Side-chain swaps in a minibinder against an importin N-terminal domain-containing protein

The starting design was a 92-residue minibinder directed at an importin N-terminal domain-containing protein from jawed vertebrates (Gnathostomata). All structures and effects described here were computed, and none was measured.

Target sequence: MPAIMTMLADHAARQLLDFSQKLDINLLDNVVNCLYHGEGAQQRMAQEVLTHLKEHPDAWTRVDTILEFSQNMNTKYYGLQILENVIKTRWKILPRNQCEVVKHRKQSM

Starting binder sequence: SKKKKKKKKKEEEEEEEEDEDEEGTEFKLLRILRYTLEILKEMEKVNIKRYKRYLKRFMKLFESADNDELDEEIKKFFKKQPPKIELKLKNN

This is the structural model for those sequences.
């Protein structure tokens, strides 16, 4: 039934785009698997969710969790795409210059 | 970093307890960089063409970020694990 697929898409979007909660890595892996191995409607749903996630301004905060905990290489490649996008668009405006002093304190050299 | 359970006795390496839920941006970026380099190393083993492509793109992006912390971390990583191919890490 199309209604069940719509409910799953809403659940996936709501969970994955809610940055106030911990990332559900298993749900992300399932959505990525739908992109690679699903049928047309499933693939379109997965594409839409993953595009919205990748374009989210806070998506970069999830990348370390994705790369460390996902058991799916395609999901890790997706994490690398998020990182690439954030470097292209937001890295210059992150407070990196202001945090340079913190790096030296951490090294204690 | 939060205590991650890797089936190891963690008593020996868990002396730095400065990782909290609100860790700073620089700590997250360095962690992401380290995992990215590990993924690229695994990619080199499996698919050399994809490895070359991703590595070239990420090195170019890291250079454009103009960040000394990233540069030093990249140099440390490849000093310990030299790549099989000549890389553009020598941007002296």
């Amino acid at each position: 039934m199309p209604a069940i697929m719509t409910m799953l898409a809403d659940h996936a979007a709501r969970q994955l785009l809610d940055f106030s909660q911990k990332l559900d890595i298993n749900l992300l892996d399932n959505v990525v698997n739908c992109l690679y191995h699903g049928e047309g409607a499933q693939q379109r749903m997965a594409q839409e969710v993953l595009t919205h996630l990748k374009e989210h301004p806070d998506a970069w905060t999830r990348v370390d969790t994705i790369l460390e905990f996902s058991q799916n290489m395609n999901t890790k490649y997706y994490g690398l795409q998020i990182l690439e996008n954030v470097i292209k668009t937001r890295w210059k405006i992150l407070p990196r210059n202001q945090c340079e002093v913190v790096k030296h304190r951490k090294q204690s050299m | 970093s939060k205590k991650k359970k890797k089936k190891k006795k963690k008593e020996e390496e868990e002396e730095e307890e400065e990782d909290e839920d609100e860790e700073g941006t620089e700590f997250k970026l360095l962690r992401i960089l380290r995992y990215t380099l590990e993924i690229l190393k695994e990619m080199e083993k499996v698919n050399i063409k994809r490895y070359k492509r991703y590595l070239k793109r990420f090195m170019k992006l890291f250079e454009s970020a103009d960040n000394d912390e990233l540069d030093e971390e990249i140099k440390k990583f490849f000093k310990k694990q030299p790549p099989k191919i000549e890389l553009k890490l020598k941007n002296n």

The binder lay with its second and third helices against a largely helical face of the target. From helix 2, L29 packed against target W60, W91 and L94, and I32 against target V63, D64 and L83. From helix 3, F58 and L61 covered target L80, L83, E84, I87 and K88. Binder R31 and R57 formed salt bridges with target D64 and E84, respectively.

Each step was made on, and compared with, the best design so far, called the parent. Residues below are the binder's unless marked as the target's.

(1) The first step, T36K/M43W, replaced a threonine packed against target L80 and L83 and a methionine resting on target Y77. The pair was predicted to be damaging. No reliable binding arrangement emerged. Burying a charged lysine between leucines may have been costly, although the bulky tryptophan could also have interfered.

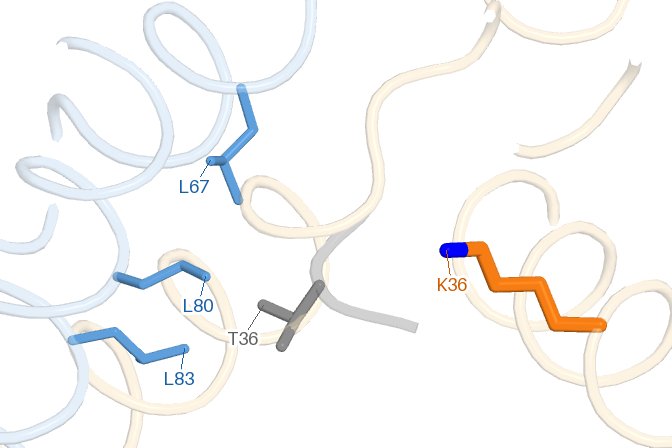
T36K overlaid on the parent's pose near target L67, L80 and L83, with the old side chain gray, the new one orange and target residues blue. Only one of the repeated predictions is pictured each time, with dashes for its possible hydrogen bonds; only those that persist from model to model count as bonds in the text.

(2) M43G/F62D altered the same methionine and a phenylalanine that lay against target I87. These swaps were predicted to destabilize the complex, and the binder could not be placed with confidence. Both removed hydrophobic surface, and glycine and aspartate may also have weakened their helices.

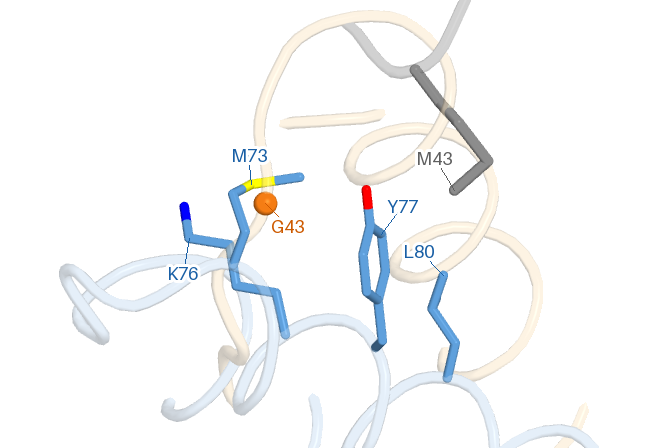
M43G overlaid on the parent's pose near target M73, K76, Y77 and L80.

(3) In F27W/L70R, the phenylalanine had no consistent target contact, while the loop leucine packed against target W91. The prediction was again that the step would be damaging. Its pose was too uncertain to interpret, though exchanging a nonpolar contact for a charge is one possible cause.

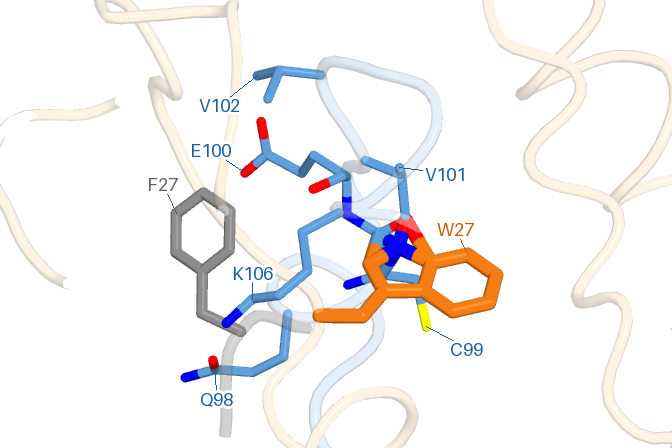
F27W with target Q98, C99, E100, V101, V102 and K106.

(4) Y35L/T36A/N67D changed three sites. Y35 had packed against target D64, L67 and E68 and hydrogen-bonded to the last, T36 had met target L80 and L83, and N67 had grazed target W91 and R96. The combination was predicted to be advantageous and became the parent. In a shifted pose, L35 kept the tyrosine's packing partners, A36 only brushed the target's leucines, and D67 formed a salt bridge with target R96. L33 also reached target L83. Smaller side chains may have let helix 2 settle better, but the added charge pair could equally have contributed.

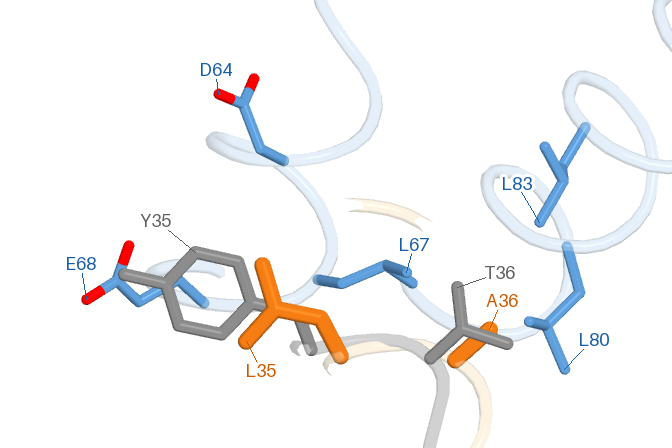
Y35L and T36A with target D64, L67, E68, L80 and L83.

(5) E14L/A65I replaced a helix 1 glutamate without steady target contacts and a loop alanine that just reached target W91. A large stabilization of the complex was predicted, and both swaps were carried forward. I65 packed against target I87 and W91 as the pose shifted, while F62 and L70 lost their respective contacts with those residues. The isoleucine probably filled this hydrophobic patch better. L14 made no steady contact, but an indirect contribution could not be excluded.

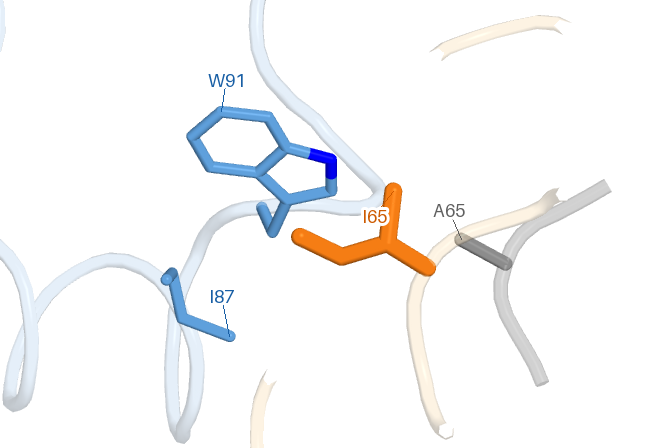
A65I with target I87 and W91, the old binder overlaid on the new pose.

(6) Next came E18Y/K28R. E18 had no steady partner, whereas K28 packed against target W60, T61 and D64, with a hydrogen bond to the target T61 backbone and a salt bridge to target D64. This pair was predicted to be advantageous and gave the new parent. R28 retained both polar interactions and the packing on target W60 and T61, while Y18 stayed out of steady contact. The contacts did not explain the gain.

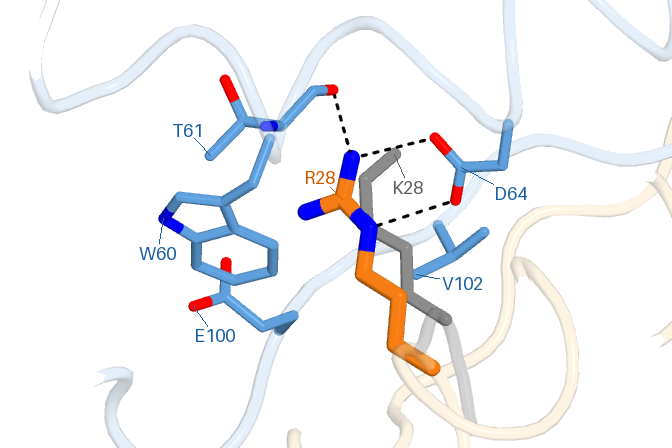
K28R with target W60, T61, D64, E100 and V102.

(7) Before T25L/I39V/S64Y, T25 packed against target W60 and P95 and hydrogen-bonded to the proline's backbone. I39 lay on target L67, K76 and L80, and S64 skimmed target I87 and K92. Together the swaps were predicted to be damaging. V39 kept the same partners and Y64 packed against target I87. L25 added target R96 but lost the hydrogen bond, which may account for part of the cost.

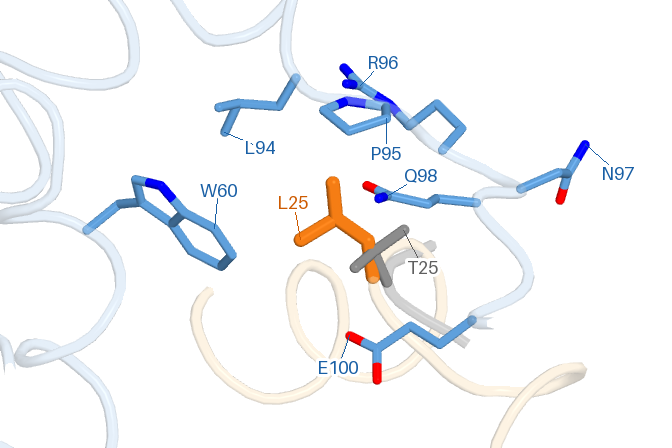
T25L with target W60, L94, P95, R96, N97, Q98 and E100.

(8) D21V/L30D/I32M replaced an aspartate grazing target E100, a leucine without steady contact, and the isoleucine seated on target V63, D64 and L83. Destabilization of the complex was predicted. V21 made a backbone hydrogen bond with target V102 and M32 additionally reached target W60, but L33 left target L83. The flexible methionine may have disturbed neighboring packing, although an aspartate within helix 2 was another possible liability.

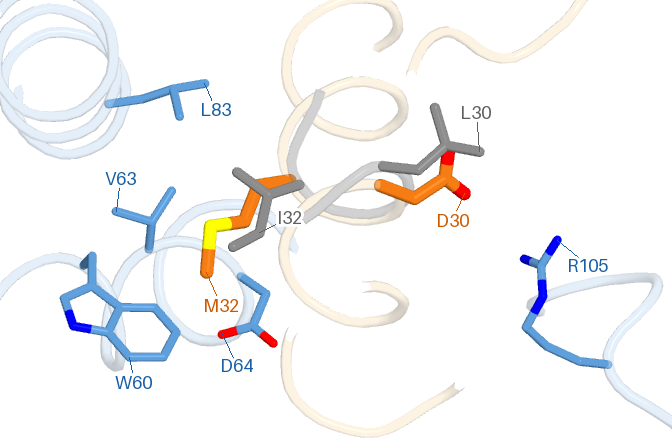
I32M and L30D with target W60, V63, D64, L83 and R105.

(9) I39V/S64Y revisited the isoleucine on target L67, K76 and L80 and the serine near target I87, this time leaving T25 intact. It too was predicted to be damaging, so T25L was not needed for a loss. V39 held its partners, Y64 packed against target I87 and K88, and E42 formed a salt bridge with target K76. These contacts offered no clear explanation.

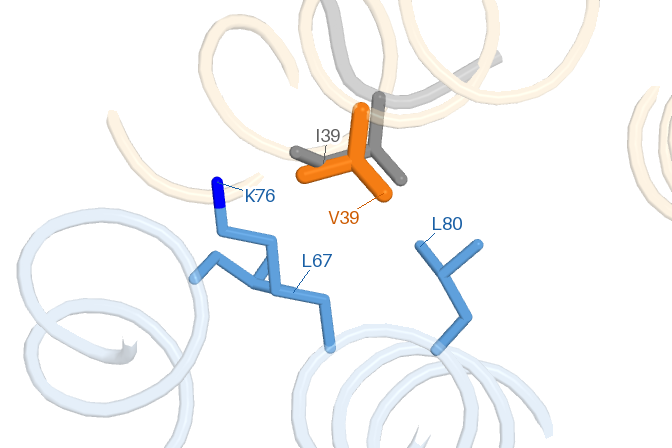
I39V with target L67, K76 and L80.

(10) L14E/F58I restored the original glutamate at a position without steady contact and replaced the phenylalanine lying on target L80 and L83. The step was predicted to be severely damaging. I58 made no lasting contact, suggesting that it was too short to replace the ring. Because position 14 also changed, as in step 5, the loss could not be assigned to F58I alone.

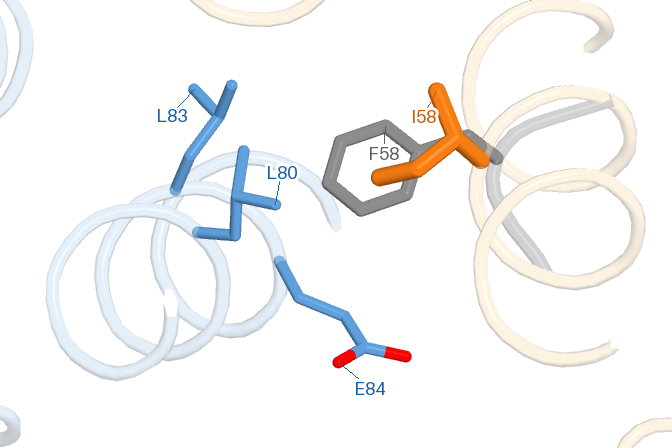
F58I with target L80, L83 and E84.

(11) D21V/R50I exchanged the aspartate near target E100 and an arginine packed against target Y77. Both together were predicted to be tolerated, with no appreciable change, and the parent was retained. V21 hydrogen-bonded through its backbone to target V102 and packed against target H104, which E23 and R31 also reached, without net benefit. I50 still met target Y77, suggesting that this contact needed no charge.

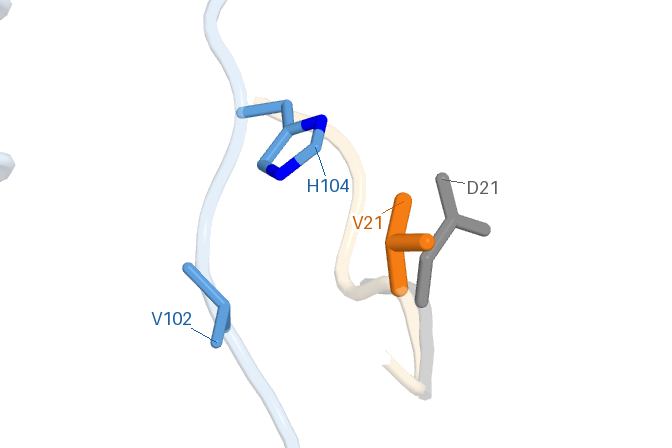
D21V with target V102 and H104.

(12) D21V/T25L/I32M combined swaps at the aspartate beside target E100, the threonine on target W60 and P95, and the isoleucine on target V63, D64 and L83. The variant was predicted to destabilize the complex. L25 lay along the target's loop and formed a backbone hydrogen bond with target Q98, but both L25 and R28 lost their packing on target W60. Neither M32 nor L33 packed against target L83. Peripheral gains apparently failed to offset these central losses.

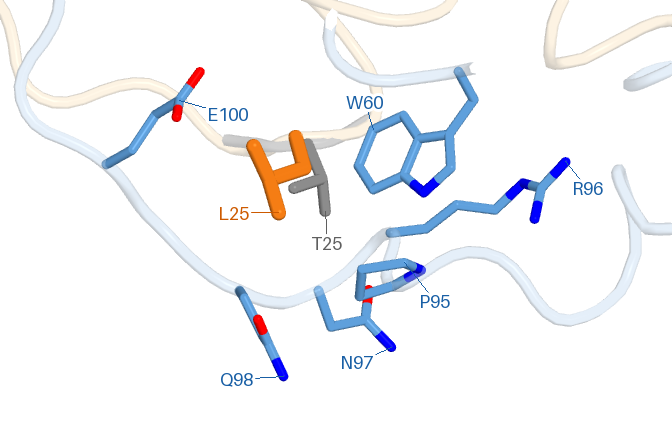
T25L with target W60, P95, R96, N97, Q98 and E100.

(13) D19Q/E26V/E69K removed three acidic side chains. D19 had no steady contact, E26 grazed target R96, and E69 made a salt bridge with target R96 and a hydrogen bond with target W91. The predicted damage was large. The pose shifted, leaving Q19, V26 and K69 only brushing target V101, P95 and W91, respectively. Losing both E69 interactions while bringing a positive charge near the target's arginine was a plausible cause.

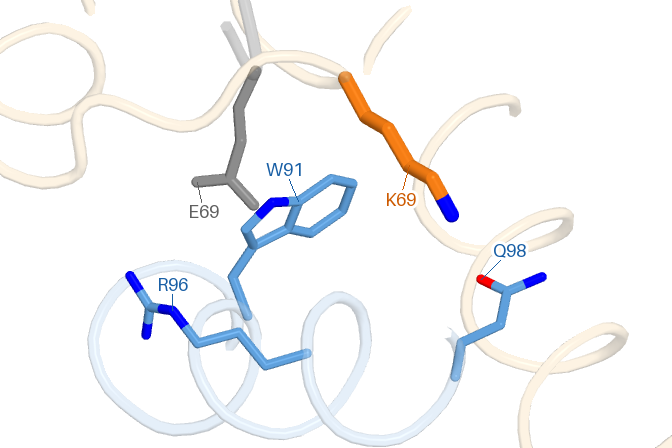
E69K with target W91, R96 and Q98.

(14) T25L/I32M again replaced the threonine bonded to target P95 and the isoleucine reaching target L83, now with D21 unchanged. This pair sufficed for a predicted destabilization. L25 packed only against target W60, M32 exchanged target L83 for target W60, and L33 also lost target L83. L33 did so in every variant containing M32, suggesting that isoleucine better supported this cluster, though neither swap was tested alone.

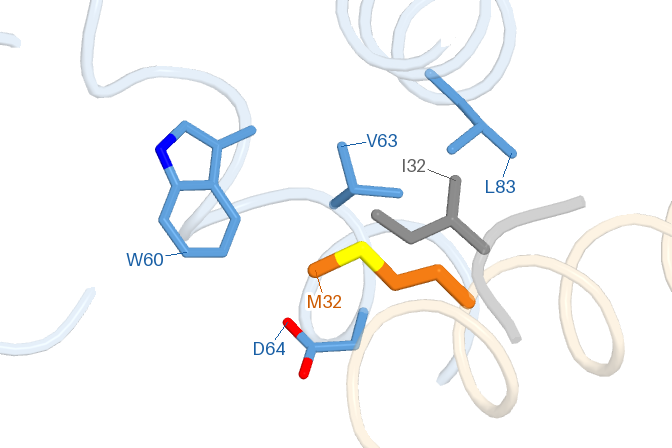
I32M with target W60, V63, D64 and L83.

(15) I39V/Y54A shortened the isoleucine on target L67, K76 and L80 and a tyrosine that packed against target L80 and hydrogen-bonded to target Q81. The swaps were predicted to be tolerated, leaving the parent in place. V39 kept its partners, and A54 merely grazed target Y77. L40 now packed against target L80, perhaps compensating for the missing ring.

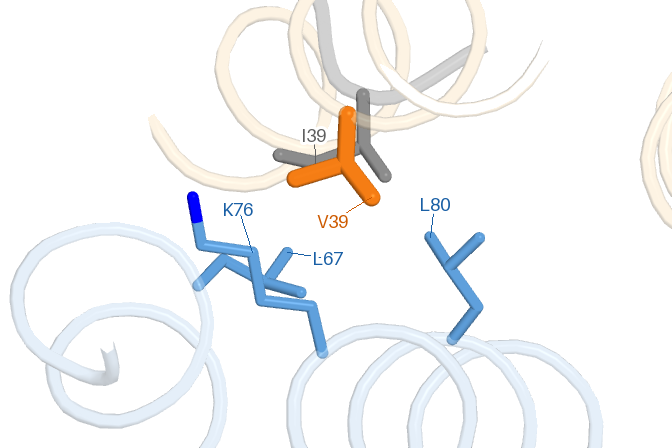
I39V with target L67, K76 and L80.

(16) E38K/I39V reversed a charge with no steady partner and shortened the same isoleucine on target L67, K76 and L80. Predicted stability was essentially unchanged, and neither swap was kept. K38 made no steady contact and V39 packed as before. Since valine had now been tolerated twice, S64Y was the likelier liability in steps 7 and 9.

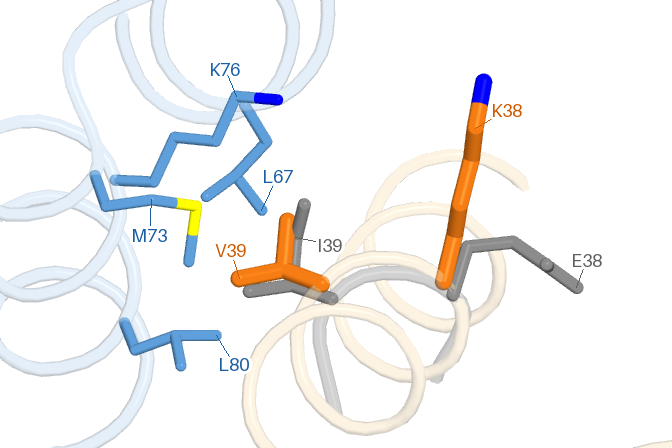
I39V and E38K with target L67, M73, K76 and L80.

(17) L29F/A36D replaced the leucine set among target W60, W91 and L94 and the alanine just touching target L67, L80 and L83. These swaps were predicted to destabilize the complex severely. No dependable pose was obtained. Phenylalanine may have crowded the tryptophans, and aspartate, like lysine in step 1, would have put a charge against nonpolar side chains.

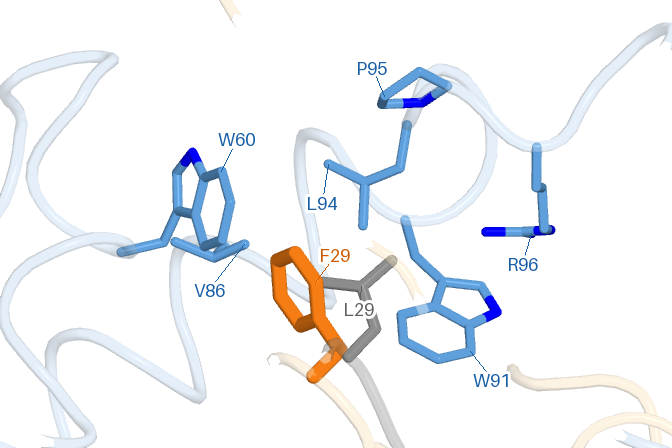
L29F with target W60, V86, W91, L94, P95 and R96.

(18) E26D/R50A shortened the glutamate grazing target R96 and the arginine on target Y77. The result was predicted to be damaging. D26 packed against target R96 and A50 still met target Y77, but the pose shifted and T25 lost its packing on target P95. Since isoleucine was tolerated at position 50, lost bulk or the shift seemed a likelier cause than lost charge.

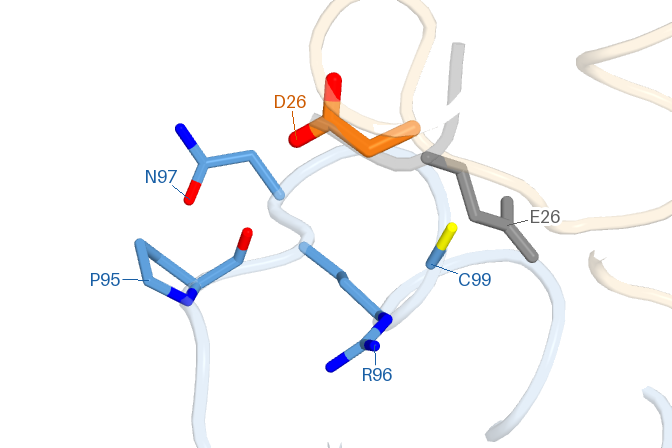
E26D with target P95, R96, N97 and C99.

(19) In E16D/L33I/L35F, E16 had no steady contact, L33 packed against target L83 and W91, and L35 against target D64, L67 and E68. The combination was predicted to be highly damaging. I33 added target I87, but F35 lost target L67 and the pose shifted. The salt bridges from R28 to target D64 and from R31 to target E68 disappeared. A larger ring or altered branching may have displaced helix 2.

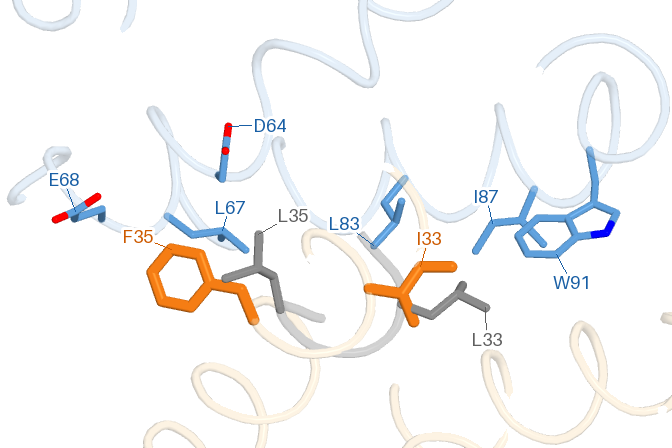
L35F and L33I with target D64, L67, E68, L83, I87 and W91.

The best design overall was that of step 6, carrying E14L/E18Y/K28R/Y35L/T36A/A65I/N67D. It was predicted to form a far more stable complex than the starting design, with a confidently modelled interface.

Final binder sequence: SKKKKKKKKKEEELEEEYDEDEEGTEFRLLRILRLALEILKEMEKVNIKRYKRYLKRFMKLFESIDDDELDEEIKKFFKKQPPKIELKLKNN

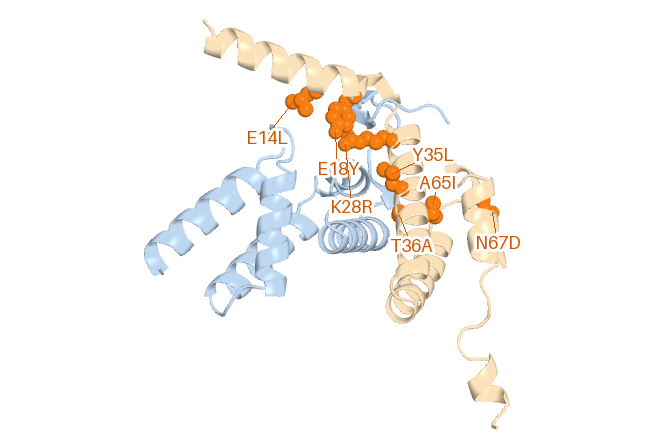
The final complex, with the target pale blue, the binder pale orange and side chains differing from the start as orange spheres.

Although swaps were always tested in groups, the predictions favored a closely fitted hydrophobic center. Aliphatic L29, I32, L33, L61 and I65 covered the surface formed by target W60, V63, L83, I87, W91 and L94, and aromatic F58 reached target L80 and L83. Leucine at 35 and a small, uncharged residue at 36 suited the region around target L67. At the rim, the favored design paired R28, R31 and R57 with target D64, E68 and E84, placed acidic E69 beside target W91 and R96, and hydrogen-bonded T25 to the target P95 backbone. Positions 39, 50 and 54 accepted valine, isoleucine and alanine, respectively.

The predictions disfavored variants with a charge at 36, phenylalanine at 29 or 35, methionine at 32, tyrosine at 64, or loss of T25, F58 or E69. Extra contacts with the target's strand around V102 brought no predicted advantage.